# Tuning a minibinder against TrmO

The target is the bacterial tRNA (N6-threonylcarbamoyladenosine(37)-N6)-methyltransferase TrmO.

Target sequence: MWESKVYEINPIGVVRSVLKERGEAPAFGDEGAPDAWLEINGDVADGLQGIETGDEIIVVTWLHLSRRDKLKVHPRGDTSRPLTGVFATRSPVRPNPIGLHRVTVLEIEGTKLRVAPLEAIDGTPVIDLKSSVGEQGEA

Starting sequence of the 75-residue binder: QRHYTAEEALEVYRQLRNAFYRWINNLPPEEREQIEEAYGYYPSLYQESGGKAKAFTDEDGRQMQSLVDRLEAAQ

Folding the sequences together gives this model.
């Protein structure tokens, strides 16, 4: 006999971005990596202590609009390539579509962080923030 | 066939991103679904690199340019 167990993930905030929906003309600059605000919930605000402007962090998002019903894809959507298991690809199509965004913190206003580059649709849940692996000397 | 430096591929990515948001809904549903599946890879590569050209290979440049051409034909 086996039991299915569900683990709960509570988002810590939300992305606020000019990226609203597909089919809208985006406000990208000529060279622009878009920036966005992360609005962090007040109940976890103490977790922001130690993050400073100029820091590189990894934003972990839930890509809530991605398809979750495939375990194999053609890599990069290229049908000339053999079907490959999604865990061997970087496809956002997967059972749990987590986004990993390496960003720089540009501005901090209380519990709001302006970061770039962040190409996530407005309203995308933020589930975690981590210091960047590429930053030497992290605690 | 065209060959791309990392910097040229990054420029193609920017064109692809803009074309996708502007024209994807002009495509017939079947072609739209195919391009949506193909497109999803490139923002992931870009985002995980922190927006750096080194995210992209020569082959990525060619594939992204093909998607740009298809999207722009739909404008």
């Amino acid at each position: 006999m086996w039991e299915s167990k569900v683990y709960e993930i509570n988002p810590i905030g939300v992305v606020r971005s000019v990226l609203k929906e597909r089919g809208e003309a985006p406000a990208f600059g000529d060279e622009g990596a878009p920036d966005a605000w992360l609005e962090i919930n007040g109940d976890v605000a103490d977790g922001l202590q130690g993050i400073e402007t100029g820091d590189e962090i990894i934003v972990v998002t839930w890509l809530h609009l991605s398809r979750r019903d495939k375990l194999k894809v053609h890599p990069r959507g290229d049908t000339s390539r053999p079907l490959t298991g999604v865990f061997a690809t970087r496809s956002p199509v997967r059972p749990n579509p987590i986004g990993l965004h390496r960003v720089t913190v540009l501005e901090i206003e209380g519990t709001k962080l302006r970061v770039a580059p962040l190409e996530a649709i407005d309203g995308t849940p933020v589930i975690d923030l981590k210091s960047s692996v590429g930053e030497q000397g992290e605690a | 066939q065209r060959h791309y430096t990392a910097e040229e591929a990054l420029e193609v990515y920017r064109q692809l991103r803009n074309a996708f948001y502007r024209w994807i809904n002009n495509l017939p549903p079947e072609e739209r679904e195919q391009i949506e599946e193909a497109y999803g890879y490139y923002p992931s590569l870009y985002q995980e690199s922190g927006g750096k050209a080194k995210a992209f290979t020569d082959e990525d440049g060619r594939q992204m340019q093909s998607l740009v051409d298809r999207l722009e034909a739909a404008q």

Every structure here, and every verdict on binding, comes from computational prediction rather than measurement.

1. Does Q to Y at position 47 leave the binder binding better or worse? Far worse, by prediction. In the binder's second helix, Q47 hydrogen-bonds to the target's H101 and to the backbone of P117 and E119, rests against L118, and pairs its own backbone with that of R102. With tyrosine, the binder cannot be placed reliably on the target. A bulky ring probably cannot fit where the slender amide makes its bonds.

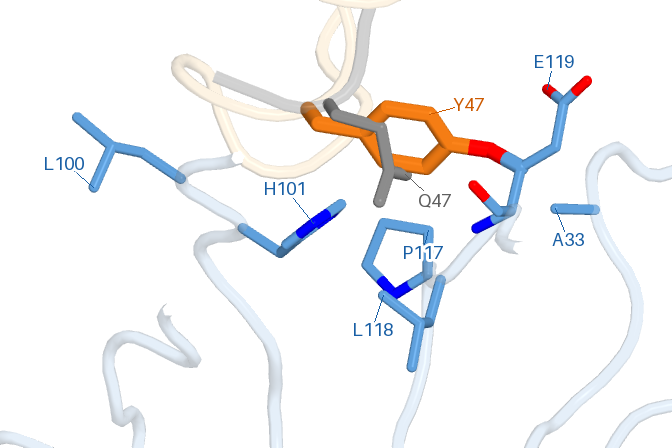
Q to Y at position 47 near the target's H101, P117, L118 and E119, with the old side chain gray, the new one orange and target residues blue. The close-ups each come from a single predicted structure, whose polar contacts are dashed; the text counts only contacts that most of the models share.

2. Does Q to M at position 47 make the association less stable? Yes, the modelled association weakens. Methionine keeps the packing against the target's H101, L118 and E119 and the backbone pairing with R102, but glutamine's other hydrogen bonds disappear. The binder's R14 also loses contact with the target's E31. Since methionine is close to glutamine in size, filling the space seems insufficient without the polar tip.

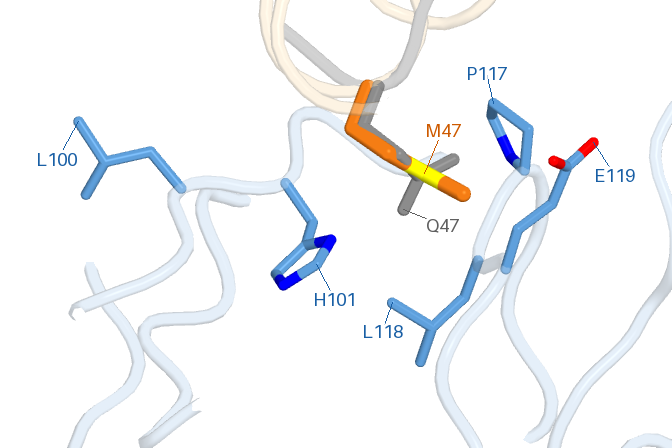
Q to M at position 47, with the target's L100, H101, P117, L118 and E119.

3. How does E to K at position 48 alter the way the binder recognises the target? Predicted recognition worsens. The binder's E48 forms a salt bridge with the target's R90 and lies against L100. Lysine gives up both and brings a positive charge close to R90, though the backbone hydrogen bond to R102 survives. Trading attraction for repulsion is the likely cost, and the binder's S44 loses its bond to the R90 backbone too.

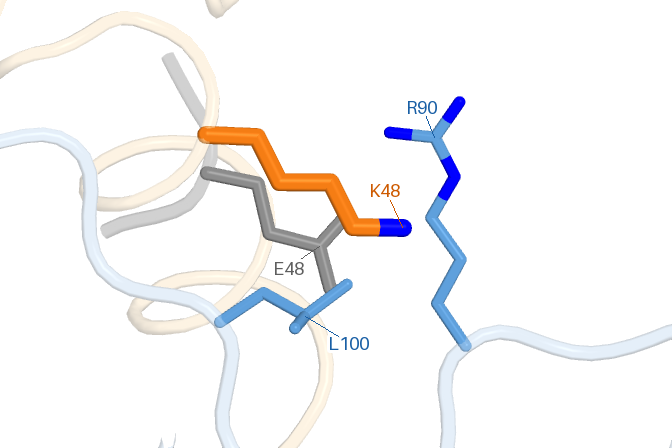
E to K at position 48, beside the target's R90 and L100.

4. True or false: Y to F at position 21 changes binding very little. False; computed binding improves. In the first helix, Y21 lies against the target's L19, E21, R22, P26 and F28, with backbone hydrogen bonds to G23 and E24. Phenylalanine keeps L19, E21 and G23, lets the others go and reaches I121. A ring without a hydroxyl may settle more easily beside leucine and isoleucine, though the contacts alone do not establish why it helps. This variant becomes the parent sequence.

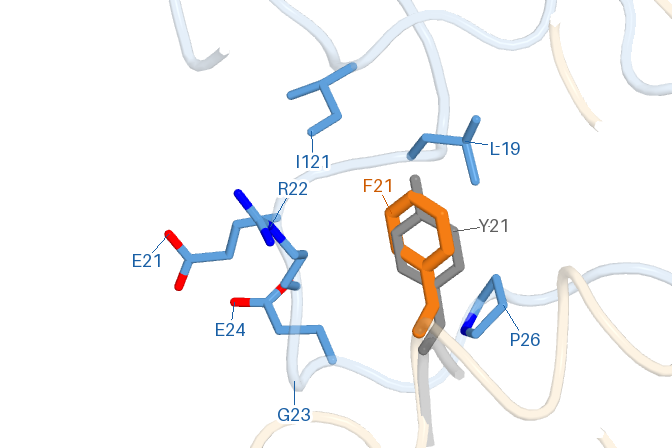
Y to F at position 21, among the target's L19, E21, R22, G23, E24, P26 and I121.

5. Is Q to H at position 63 a gain, a loss or a wash? The prediction is a wash. In the third helix, Q63 hydrogen-bonds to the target's R76, whereas histidine simply leans against it. Meanwhile the binder's E37 leaves the target's K70 for V73, G77 and S91. The bond at position 63 appears dispensable, or is offset by that shift. The parent sequence keeps Q63.

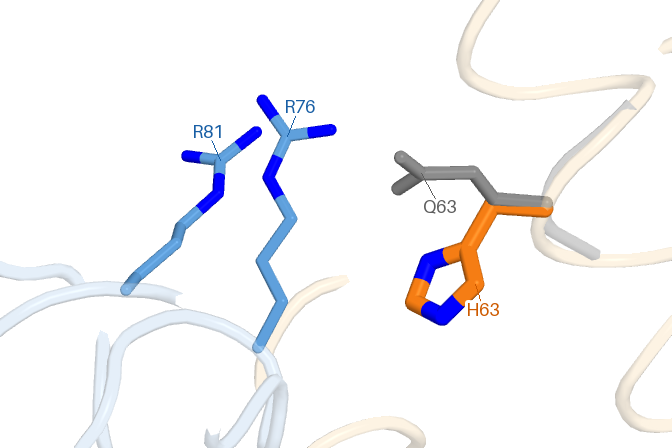
Q to H at position 63, with the target's R76 and R81.

6. With F21 now in place, does E to K at position 48 tighten or loosen the binder's hold on the target? The predicted hold is far weaker. Lysine again replaces the salt bridge to the target's R90 with a like charge and loses L100. This time it lies directly against R90, while the binder's Y41 and L45 both lose contact with that arginine. The reversal seems to unsettle a whole cluster of contacts, which may explain the larger penalty.

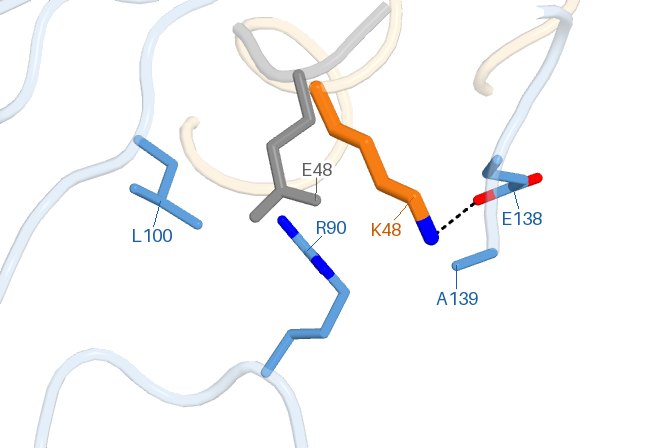
E to K at position 48, with the target's R90, L100, E138 and A139.

7. Does G to D at position 50 destabilise the association? Yes, severely, in the prediction. G50 sits in the loop after the binder's second helix and only grazes the target's R102 and P117. Aspartate might look like a good partner for the arginine, yet the variant yields no dependable bound arrangement. There may be no room for a side chain, or the loop may need a backbone shape that glycine adopts most easily.

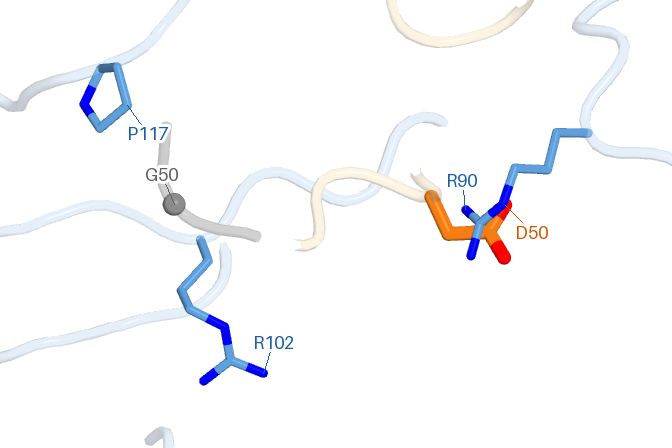
G to D at position 50, overlaid on the parent sequence's pose, near the target's R90, R102 and P117.

8. What does R to S at position 14 do to recognition of the target? Modelled recognition is essentially unchanged. From the first helix, R14 touches the target's E31 and hydrogen-bonds to its backbone, while the much shorter serine makes no lasting contact. The binder's E37 again moves from the target's K70 to V73, G77 and S91. The arginine seems to contribute little, but with no gain from the substitution, it stays.

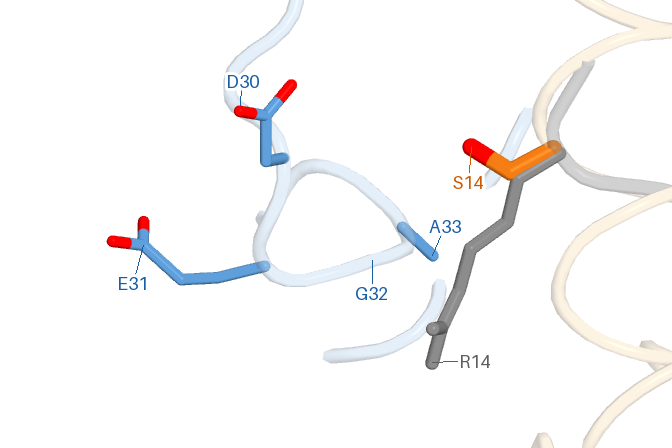
R to S at position 14, beside the target's D30, E31, G32 and A33.

9. True or false: G to Y at position 50 makes little difference to binding. False; predicted binding deteriorates sharply. Where glycine just brushes the target's R102 and P117, tyrosine leaves the binder without a convincing placement. A small charged side chain and a large neutral one now give the same result, which points to space or loop geometry more than to charge.

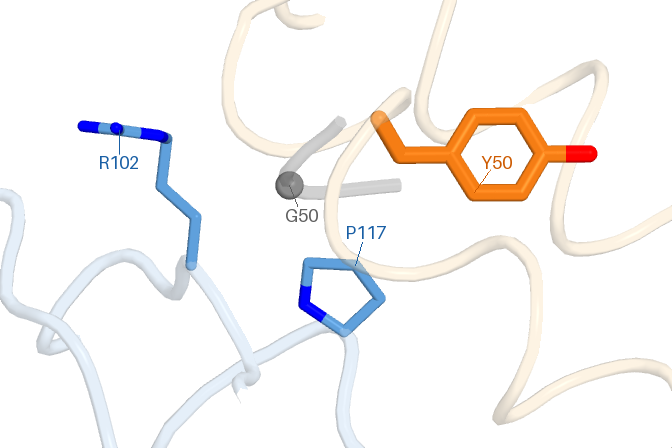
G to Y at position 50, with the target's R102 and P117.

10. A quick check on Y to N at position 41: gain, loss or wash? A large computed loss. In the second helix, Y41 lies against the target's R76 and R90 and hydrogen-bonds to R76. Aromatic rings make good partners for arginine's long chain and flat charged end. Asparagine can form hydrogen bonds but offers little of that surface, which may be why no trustworthy complex emerges.

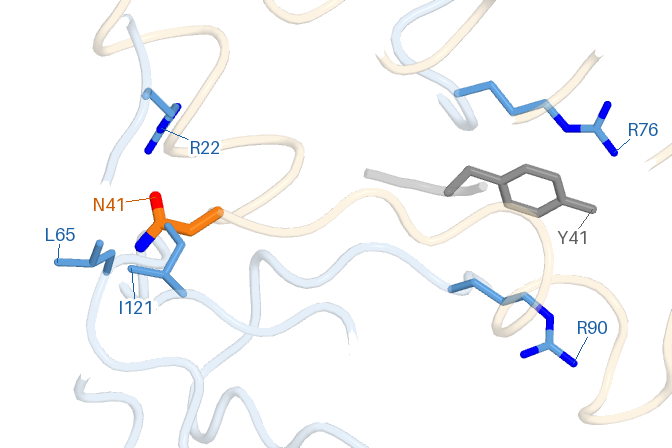
Y to N at position 41, superimposed on the parent sequence's pose, with the target's R22, L65, R76, R90 and I121.

11. Is binding better or worse with P to Q at position 43? It is predicted to be better. P43, in the second helix, has no persistent contact with the target, but glutamine hydrogen-bonds to both the side chain and backbone of the target's E119. Removing proline may also ease the helix. Elsewhere, the binder's Q34 and E37 gain contact with the target's G77 and V73 respectively, while salt bridges to its K70 and R76 are lost. The new bonds to E119 plausibly drive the gain, and this variant, carrying F21 and Q43, becomes the parent sequence.

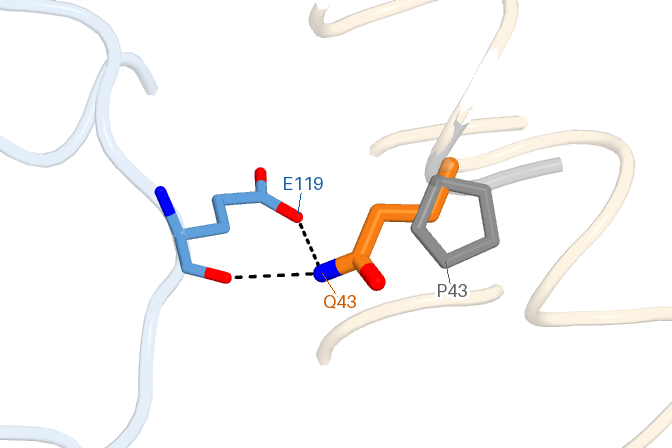
P to Q at position 43, beside the target's E119.

12. Does going back from F to Y at position 21 make the association less stable? No, computed stability is about the same. Either ring rests on the target's L19 and keeps the backbone bond to G23, though tyrosine loses the one to E24. Phenylalanine's earlier advantage does not show with Q43 present, so the hydroxyl is unlikely to be a general liability. The contacts do not explain the difference, and F21 stays.

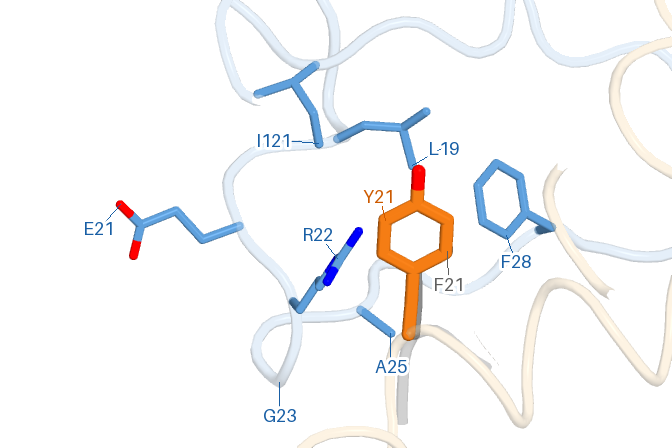
F to Y at position 21, with the target's L19, E21, R22, G23, A25, F28 and I121.

13. How does F to M at position 21 affect recognition? It holds about level in the prediction. Methionine lies against the target's R22 instead of L19 and retains the backbone bond to G23, but not to E24. The binder's R14 and R17 lose their contacts with the target's G32. An aromatic ring is apparently optional here, and the bond to G23 is common to all three residues tried. The parent sequence is unchanged.

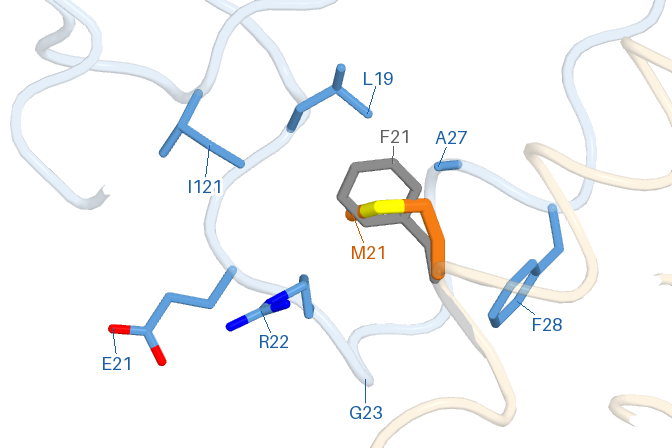
F to M at position 21, with the target's L19, E21, R22, G23, A27, F28 and I121.

14. True or false: E to R at position 48 has little effect on binding. False; modelled binding deteriorates. Like lysine, arginine preserves the backbone bond to the target's R102, loses L100 and puts a positive charge where the salt bridge to R90 was. Both basic residues fare poorly, supporting the idea that this position needs to complement R90's charge.

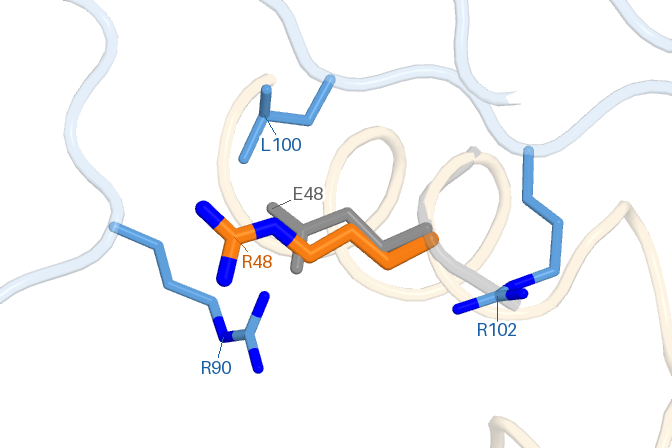
E to R at position 48, near the target's R90, L100 and R102.

15. Gain, loss or wash for E to R at position 36? A predicted loss. In the second helix, E36 lies along the target's R22 and forms a salt bridge with it, whereas arginine finds no steady partner. The binder's I24 also loses that target arginine, and F21 loses its backbone bonds to the target's G23 and E24. The salt bridge may therefore help hold this target loop against the first helix.

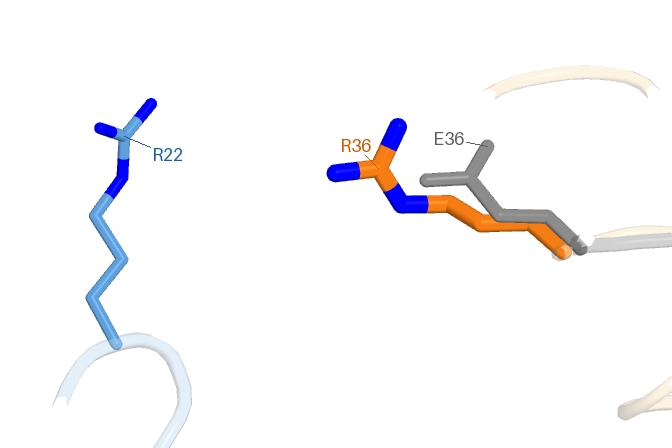
E to R at position 36, with the target's R22.

16. Does E to K at position 33 leave binding better or worse than in the parent sequence? Far worse, according to the prediction. E33, early in the second helix, forms a salt bridge with the target's R67, and lysine makes no sustained contact. The binder's Q34 shifts from the target's G77 to T79, while E37 leaves V73 and G77 to pair with K70. A positive charge is probably unwelcome near R67 and K70, and the new contacts do not make up for it.

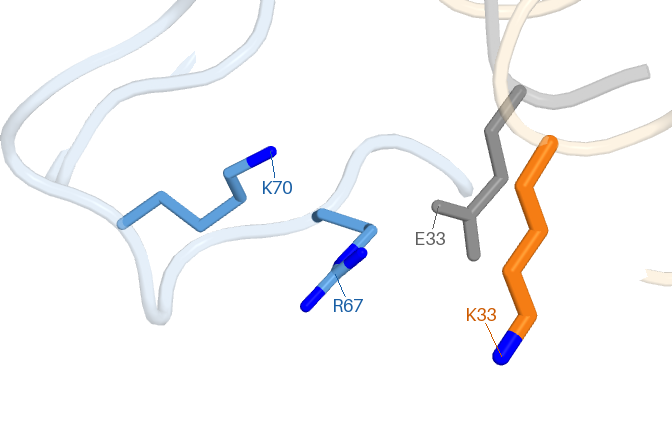
E to K at position 33, near the target's R67 and K70.

17. Is the association less stable with E to D at position 37? Yes, it is expected to be less stable. In the second helix, E37 nestles against the target's V73 and G77 and hydrogen-bonds to S91. Aspartate has the same charge but is one carbon shorter, and only skims these residues. The binder's I24 also loses contact with the target's R22. Reach seems to matter here, although aspartate's weaker preference for helices could contribute.

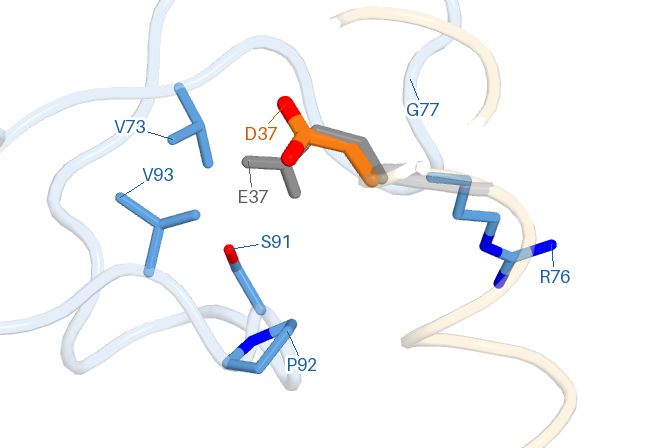
E to D at position 37, with the target's V73, R76, G77, S91, P92 and V93.

18. How does Y to V at position 41 change recognition of the target? Computed recognition worsens. Valine still touches the target's R76 and R90 and adds S91, while the binder's S44 swaps its hydrogen bond to R90 for one to that residue's backbone. The contacts alone do not account for the decline. Given the larger loss with asparagine, a reasonable inference is that nonpolar surface helps here and a broad ring supplies it best.

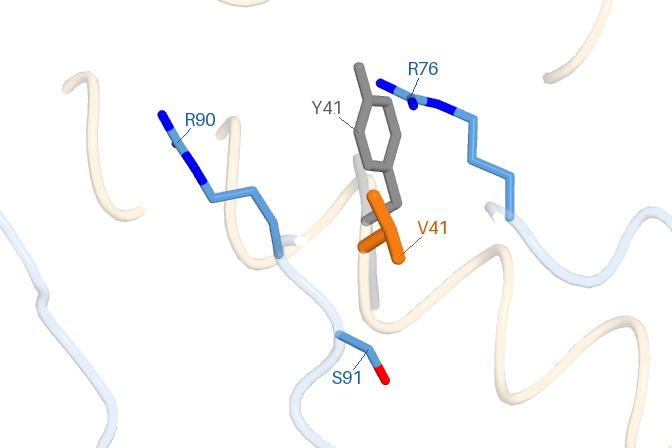
Y to V at position 41, with the target's R76, R90 and S91.

The best design overall is variant 11, which carries Y to F at position 21 and P to Q at position 43. It is predicted to bind far better than the starting design, with a confidently modelled interface.

Final sequence: QRHYTAEEALEVYRQLRNAFFRWINNLPPEEREQIEEAYGYYQSLYQESGGKAKAFTDEDGRQMQSLVDRLEAAQ

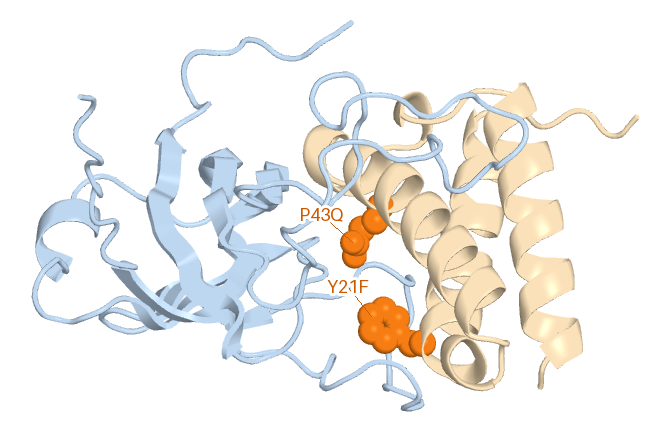
The whole final complex, with the target pale blue, the binder pale orange and the side chains that differ from the start as orange spheres.

So what does TrmO want from a binder? The predictions favor a second helix that combines well-placed amides and acids. Glutamine at binder position 47 bonds to the target's H101 and nearby backbone, and glutamine at 43 engages the target's E119. Glutamates at 33, 36 and 48 meet the target's R67, R22 and R90 respectively, and another at 37 has the length to reach S91. The predictions also favor tyrosine at 41, against the target's R76 and R90, and glycine at 50 in the following loop.

In the first helix, Y13 and R17 also bond to the target's E119, though neither is varied here. Position 21 accepts phenylalanine, tyrosine or methionine once Q43 is present, and positions 14 and 63 tolerate the substitutions tried. The changes to avoid, on these predictions, are positive charge at 33, 36 or 48, loss of the amide at 47, a shorter acid at 37, a small residue at 41 and added bulk at 50.